Side-chain substitutions in a minibinder against an XRE-family helix-turn-helix protein

The binder covers a patch of helices and adjoining loops on a helix-turn-helix XRE-family-like protein, where hydrophobic side chains lie among arginines and small polar groups. The first and fourth helices of the 94-residue binder make the contacts. Every structure and binding outcome here comes from computation, and nothing has been measured.

Target sequence: MDKGCINPITRATEKLGCTQVELAHRMGVSTGLISMWKLRGYITQRHLAKACEVTGLAPHELNPFIPDPMPIKRQKRDLEA

Starting binder: SADMAAALAIIDGLEDVVDEAHKESGDGGPIKFSPAQRAKAQKLIAAAKKILAKFGVHTEKDAEDLVRRIPSRLSIMLKGLFLSAARTERLINQ

The predicted pose of the binder on its target:
């Protein structure tokens, strides 16, 4: 699981070159909340807008329950039909 | 699904209680929960356990086994619900 899915907190801290404490400060949340996100492997939807703003990552990169808005397979199939 | 929506709402509530309590406790010490925060967390933990029991998830191993057997958004959400509820339970009981 974790080998094939990059943890969004790890992705965020690596993108920014910062610590989890610094990420928490930029997000306006406690480090306890960052730890919960890291523990379960995703950032909750209600925090995604701020997380995207802070990190520059797309929502689907931080929450696996949000689909890629333009999947290439579906777009190609629609055009060919 | 209804179970997905319920699990997300419970996770939101658990996050709110932990975040609020942590911010009020300061940076250097253990997280302290007010009586109201403890009561809210306990209700959310109980609700989480009811959903998890429907899928046979009582331990972390159960959650891991569920994700391995049925790799889906639902099973991943249920593991996240378990982990969030279990962590919150440890925090309020320390």
């Amino acid at each position: 699981m974790d080998k094939g899915c990059i943890n969004p907190i790890t992705r965020a801290t690596e993108k920014l070159g910062c610590t989890q404490v610094e990420l928490a400060h930029r997000m306006g949340v406690s480090t306890g909340l960052i730890s919960m996100w890291k523990l379960r492997g995703y950032i909750t939807q209600r925090h995604l807008a701020k997380a995207c703003e802070v990190t520059g990552l797309a929502p689907h990169e931080l929450n696996p329950f949000i689909p890629d808005p333009m999947p290439i397979k579906r777009q190609k199939r629609d055009l060919e039909a | 699904s209804a179970d997905m929506a319920a699990a997300l709402a419970i996770i939101d509530g658990l996050e709110d209680v932990v975040d609020e309590a942590h911010k009020e406790s300061g940076d250097g010490g253990p997280i302290k929960f007010s009586p109201a925060q403890r009561a809210k967390a306990q209700k959310l933990i109980a609700a989480a356990k009811k959903i998890l029991a429907k899928f046979g998830v009582h331990t972390e191993k159960d959650a891991e086994d569920l994700v391995r057997r049925i790799p889906s958004r639902l099973s991943i959400m249920l593991k996240g619900l378990f982990l969030s509820a279990a962590r919150t339970e440890r925090l309020i009981n320390q």

Each variant carries one substitution and is compared with the reference, the best design up to that point.

For the E15V variant, the predicted strength of binding shrinks sharply. In the binder's first helix, E15 rests against target L33 and T44, hydrogen bonds to W37 and T44, and forms salt bridges with R40 and R46. Valine's side chain can make none of these polar links, and the model finds no convincing bound arrangement.

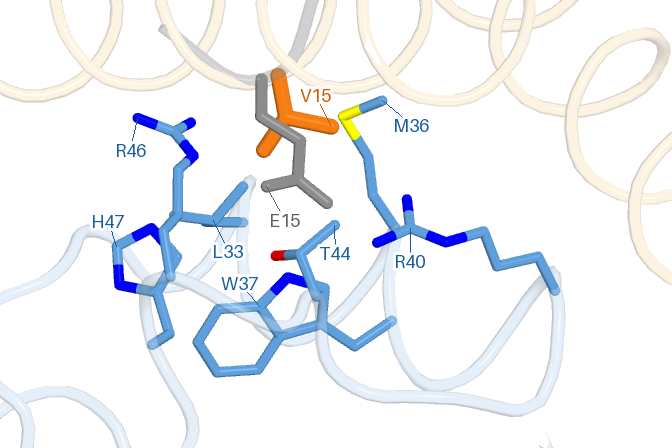
E15V laid onto the reference pose near target W37, R40, T44 and R46, with the old side chain gray, the new one orange and target residues blue. In every panel, a dashed line is a polar contact in that particular model; a bond that most other predictions lack is treated as absent in the text.

Think of E15I as a major downgrade to predicted binding. Isoleucine offers more hydrocarbon than valine for target L33, but still nothing for the arginines or hydrogen-bonding groups. The binder again cannot be placed reliably.

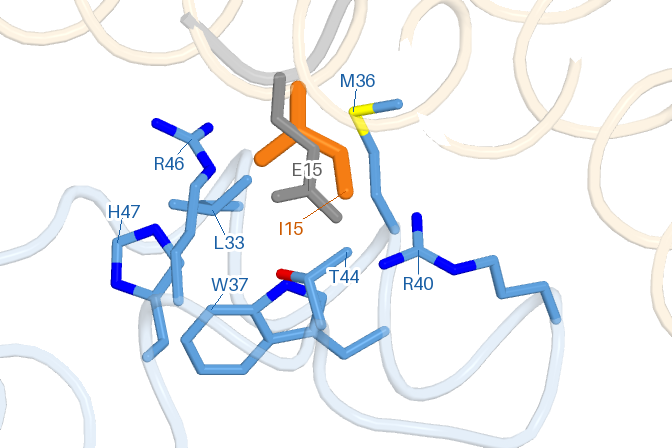
E15I laid onto the reference pose near target L33, W37, R40 and R46.

With D19L, the predicted interface is far worse than the reference's. One helical turn beyond E15, binder D19 touches target L33 and hydrogen bonds to both the side chain and backbone of S30, in a loop. Leucine is similar in shape but cannot accept those bonds, which probably explains why no dependable pose emerges.

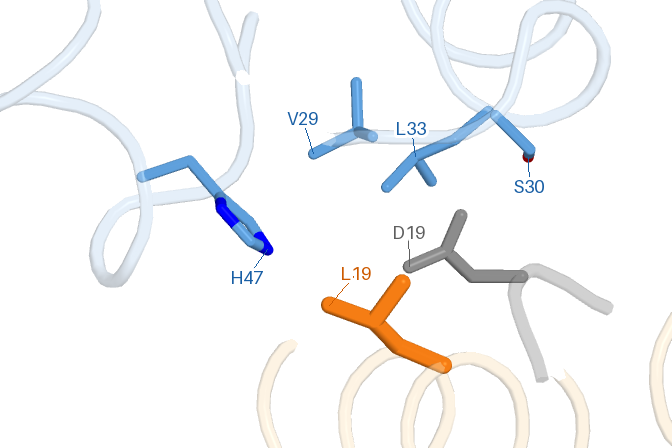
D19L beside target V29, S30 and L33.

The computed verdict on E15K is a heavy loss. Lysine puts a positive charge where glutamate paired with target R40 and R46. Attraction presumably turns to repulsion, and the binder's position becomes uncertain.

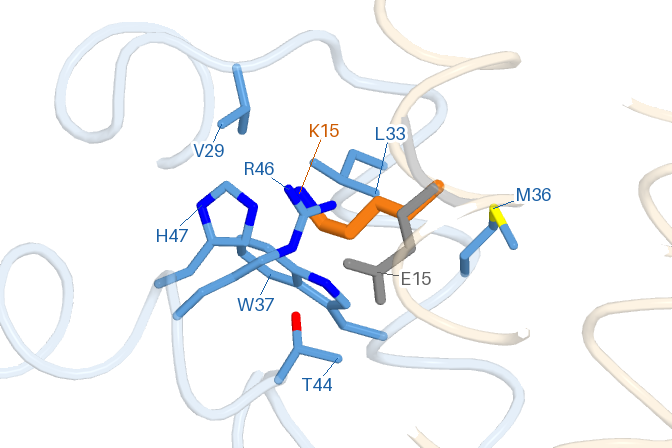
E15K laid onto the reference pose near target L33, W37, T44 and R46.

After R87E, the binder shows a predicted gain in affinity over the reference. This position in the fourth helix lies against target L39 with either side chain, so the contacts do not explain the gain. A negative charge may simply suit an arginine-bearing surface better. R87E joins the reference.

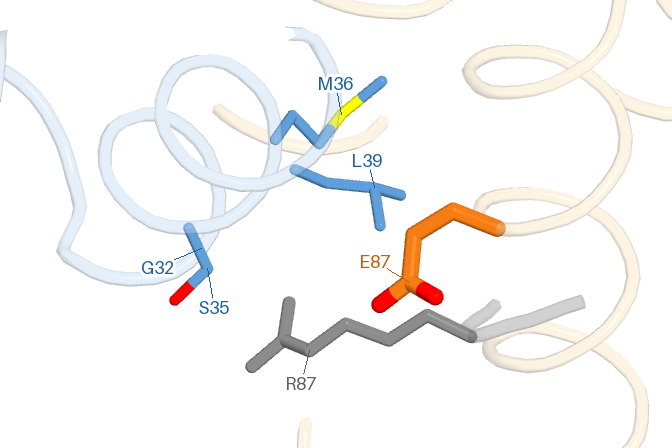
R87E beside target M36 and L39.

In silico, R73F should leave affinity about where it is. Binder R73, also in the fourth helix, hydrogen bonds to the backbone of target F65, whereas phenylalanine packs against that loop residue. The exchange may be roughly even, and the reference keeps arginine.

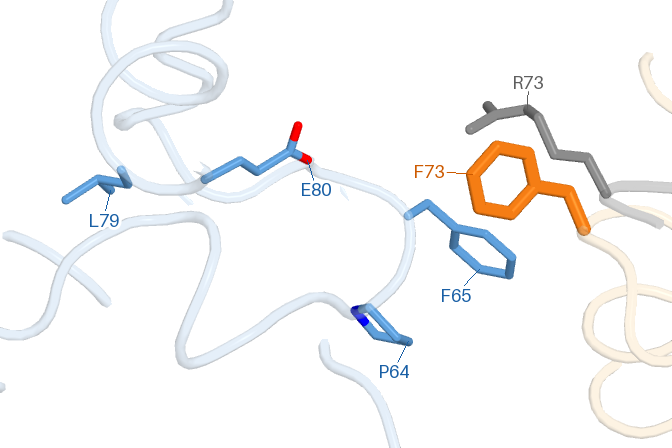
R73F near target P64 and F65.

For the E15L variant, modelled binding strength drops steeply. Leucine comes closer to glutamate's shape than valine or isoleucine does, yet it too yields no trustworthy complex. Filling the space seems insufficient without the bonds to target W37, R40, T44 and R46.

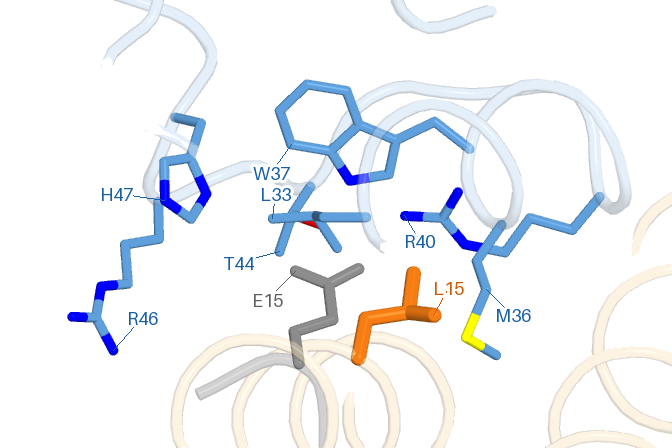
E15L among target L33, W37, R40, T44 and R46.

Think of R73K as an upgrade to predicted binding. Like phenylalanine, lysine gives up the backbone hydrogen bond and lies against target F65, so that contact alone cannot account for the gain. A slender, flexible chain that keeps the positive charge may fit more easily. R73K is carried forward alongside R87E.

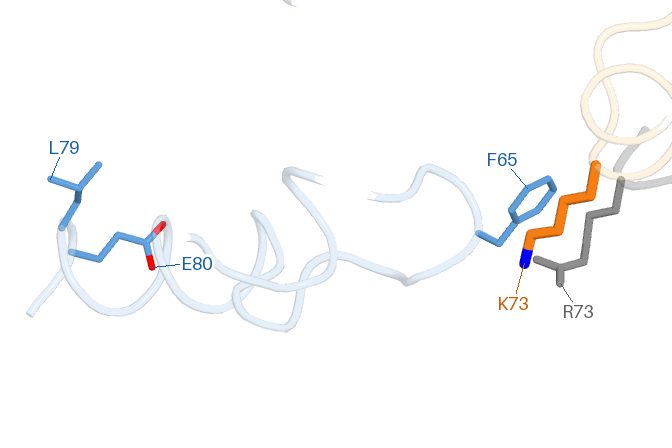
R73K near target F65, L79 and E80.

The modelled interface of K23W falls far short of the reference's. Binder K23, in the first helix, hydrogen bonds to the backbone of target G28 and leans on V29. Tryptophan touches both V29 and S30 but loses the bond. This loop appears to value a flexible hydrogen-bond donor above a broad ring.

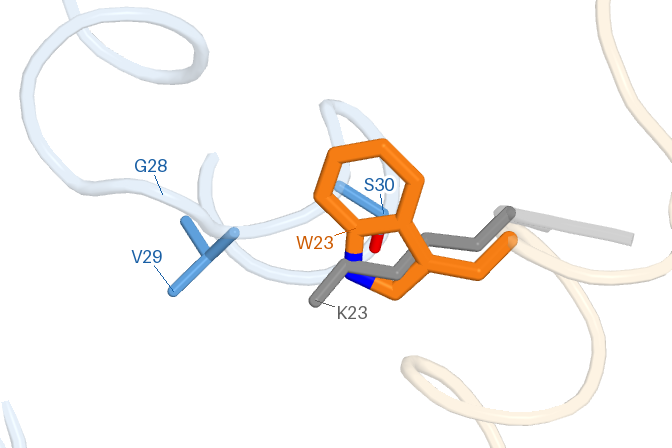
K23W against target G28, V29 and S30.

For S84Q, the computed verdict is a large loss. Binder S84, in the fourth helix, hydrogen bonds to target R40. Glutamine keeps a bond to R40 and adds contact with M36, so the contacts offer no obvious cause. The longer side chain may crowd the site.

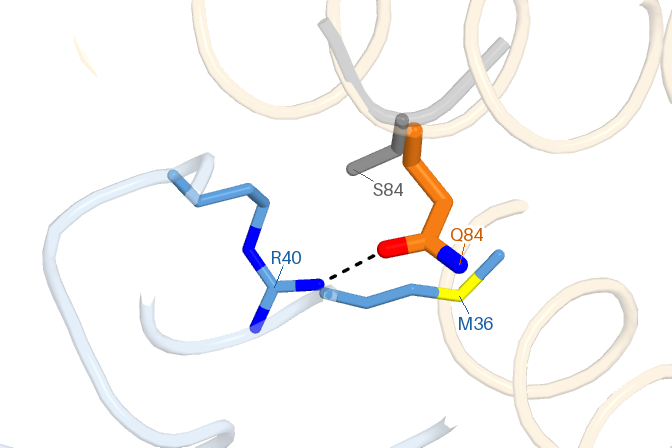
S84Q beside target M36 and R40.

After S84M, predicted affinity falls well below that of the reference. Methionine presses against target M36 and R40 without the hydrogen bond, and binder I76 loses touch with target F65. Since glutamine keeps the bond and also fares badly, length is the likelier shared problem, perhaps nudging the fourth helix out of place.

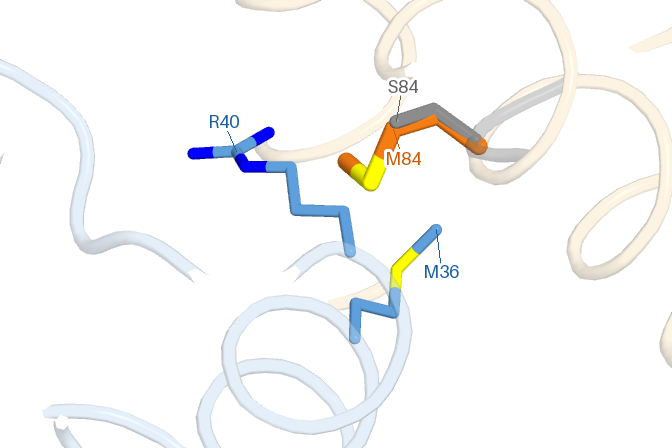
S84M beside target M36 and R40.

In silico, E15K should greatly lower affinity when tried again, now with R87E and R73K present. Lysine still cannot replace the salt bridges to target R40 and R46, and no reliable pose appears. The gains in the fourth helix do not compensate.

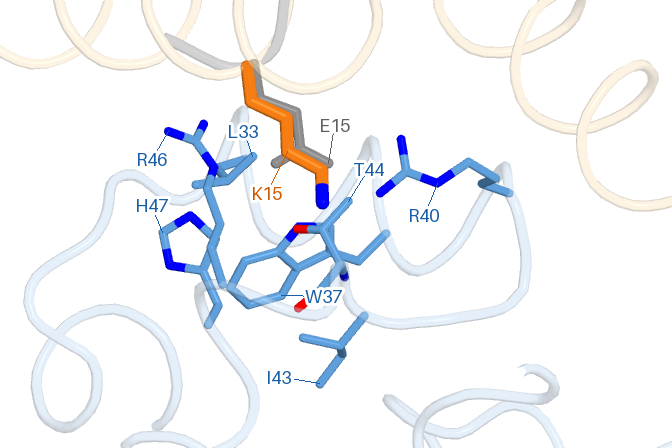
E15K laid onto the reference pose near target W37, R40, T44 and R46.

For the D16G variant, the expected strength of binding shrinks. Binder D16, in the first helix, forms a salt bridge with target R46, which glycine only grazes. The backbone hydrogen bond between binder D12 and R46 also disappears, as does the E15 salt bridge to R46. D16 may hold the arginine in position for its neighbors, and glycine may also loosen the helix.

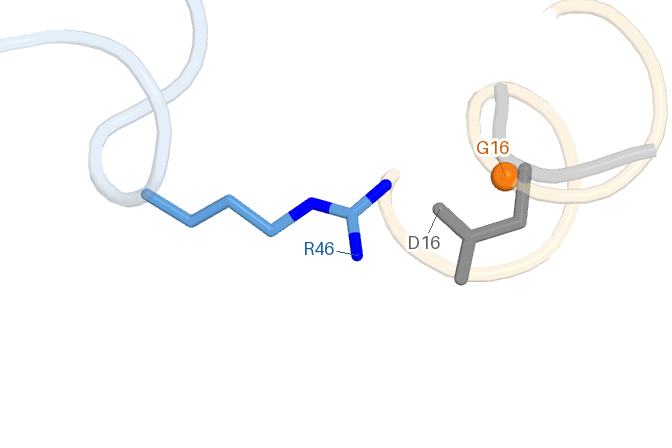
D16G beside target R46.

Think of D12E as a step up in predicted binding. Binder D12, one turn before D16, meets target R46 through packing, a backbone hydrogen bond and a salt bridge. Glutamate keeps the first two and loses the salt bridge, so the contacts leave the improvement unexplained. Its greater preference for helices might contribute. D12E joins the reference.

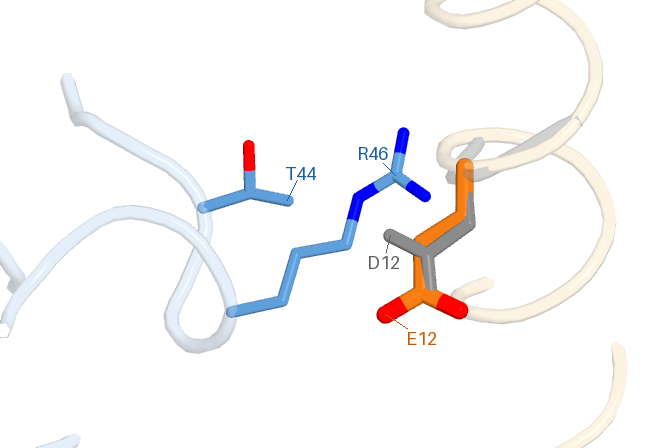
D12E near target T44 and R46.

With S84T, the predicted interface is about equal to the reference's. Threonine preserves the hydrogen bond to target R40 and touches M36. Binder E87 also reaches M36, while binder L83 parts from target L39. A short hydroxyl side chain seems to fit where longer ones do not, but it brings no net benefit, and serine stays.

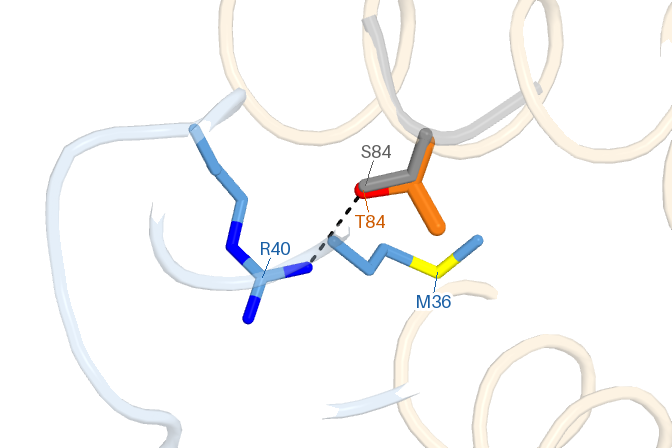
S84T beside target M36 and R40.

The computed verdict on E15F is a severe loss. An aromatic ring might in principle pair with target W37 or an arginine, but it cannot reproduce glutamate's hydrogen bonds and salt bridges. As with every other replacement here, the model settles on no credible pose.

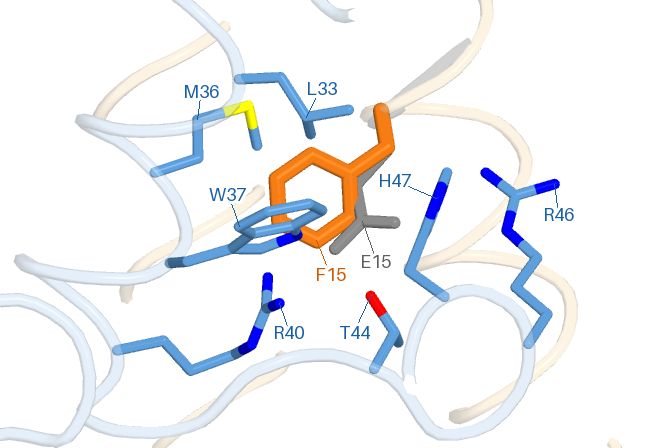
E15F laid onto the reference pose near target L33, W37, R40 and R46.

The best design overall combines D12E, R73K and R87E. It is predicted to bind far better than the starting binder, and its interface is modelled with confidence.

Final binder: SADMAAALAIIEGLEDVVDEAHKESGDGGPIKFSPAQRAKAQKLIAAAKKILAKFGVHTEKDAEDLVRRIPSKLSIMLKGLFLSAAETERLINQ

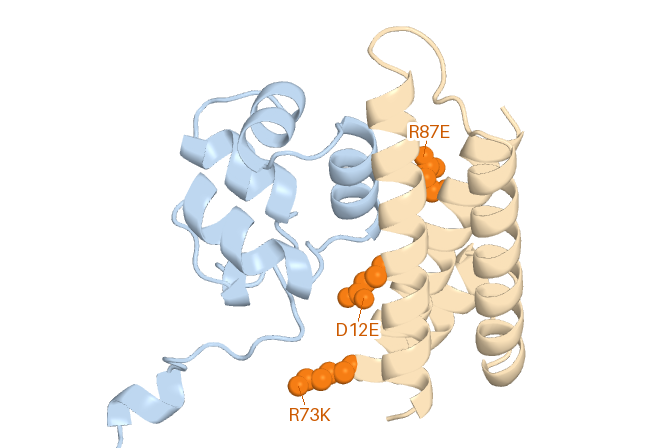
The final complex, with the target pale blue, the binder pale orange and the side chains changed from the start as orange spheres.

Against this target, the predictions favor a first helix rich in acidic side chains. Binder E15 is central, linking target W37, R40, T44 and R46, and none of the hydrophobic or positive replacements tried can stand in for it. Around it, the models prefer E12 and D16 facing target R46, D19 accepting hydrogen bonds from target S30, and K23 reaching the backbone of target G28.

On the fourth helix, they favor a small hydroxyl side chain at binder position 84 for target R40, lysine at 73 beside target F65, and glutamate at 87 beside target L39. In the final model, binder M4, I76 and M77 also meet F65, L83 meets L39, and V18 and H22 cover the area around target G32, though none of these binder positions is tested by substitution. The predictions argue against trading the first helix's polar bonds for hydrophobic bulk, putting glycine at binder position 16, or placing a long side chain at 84.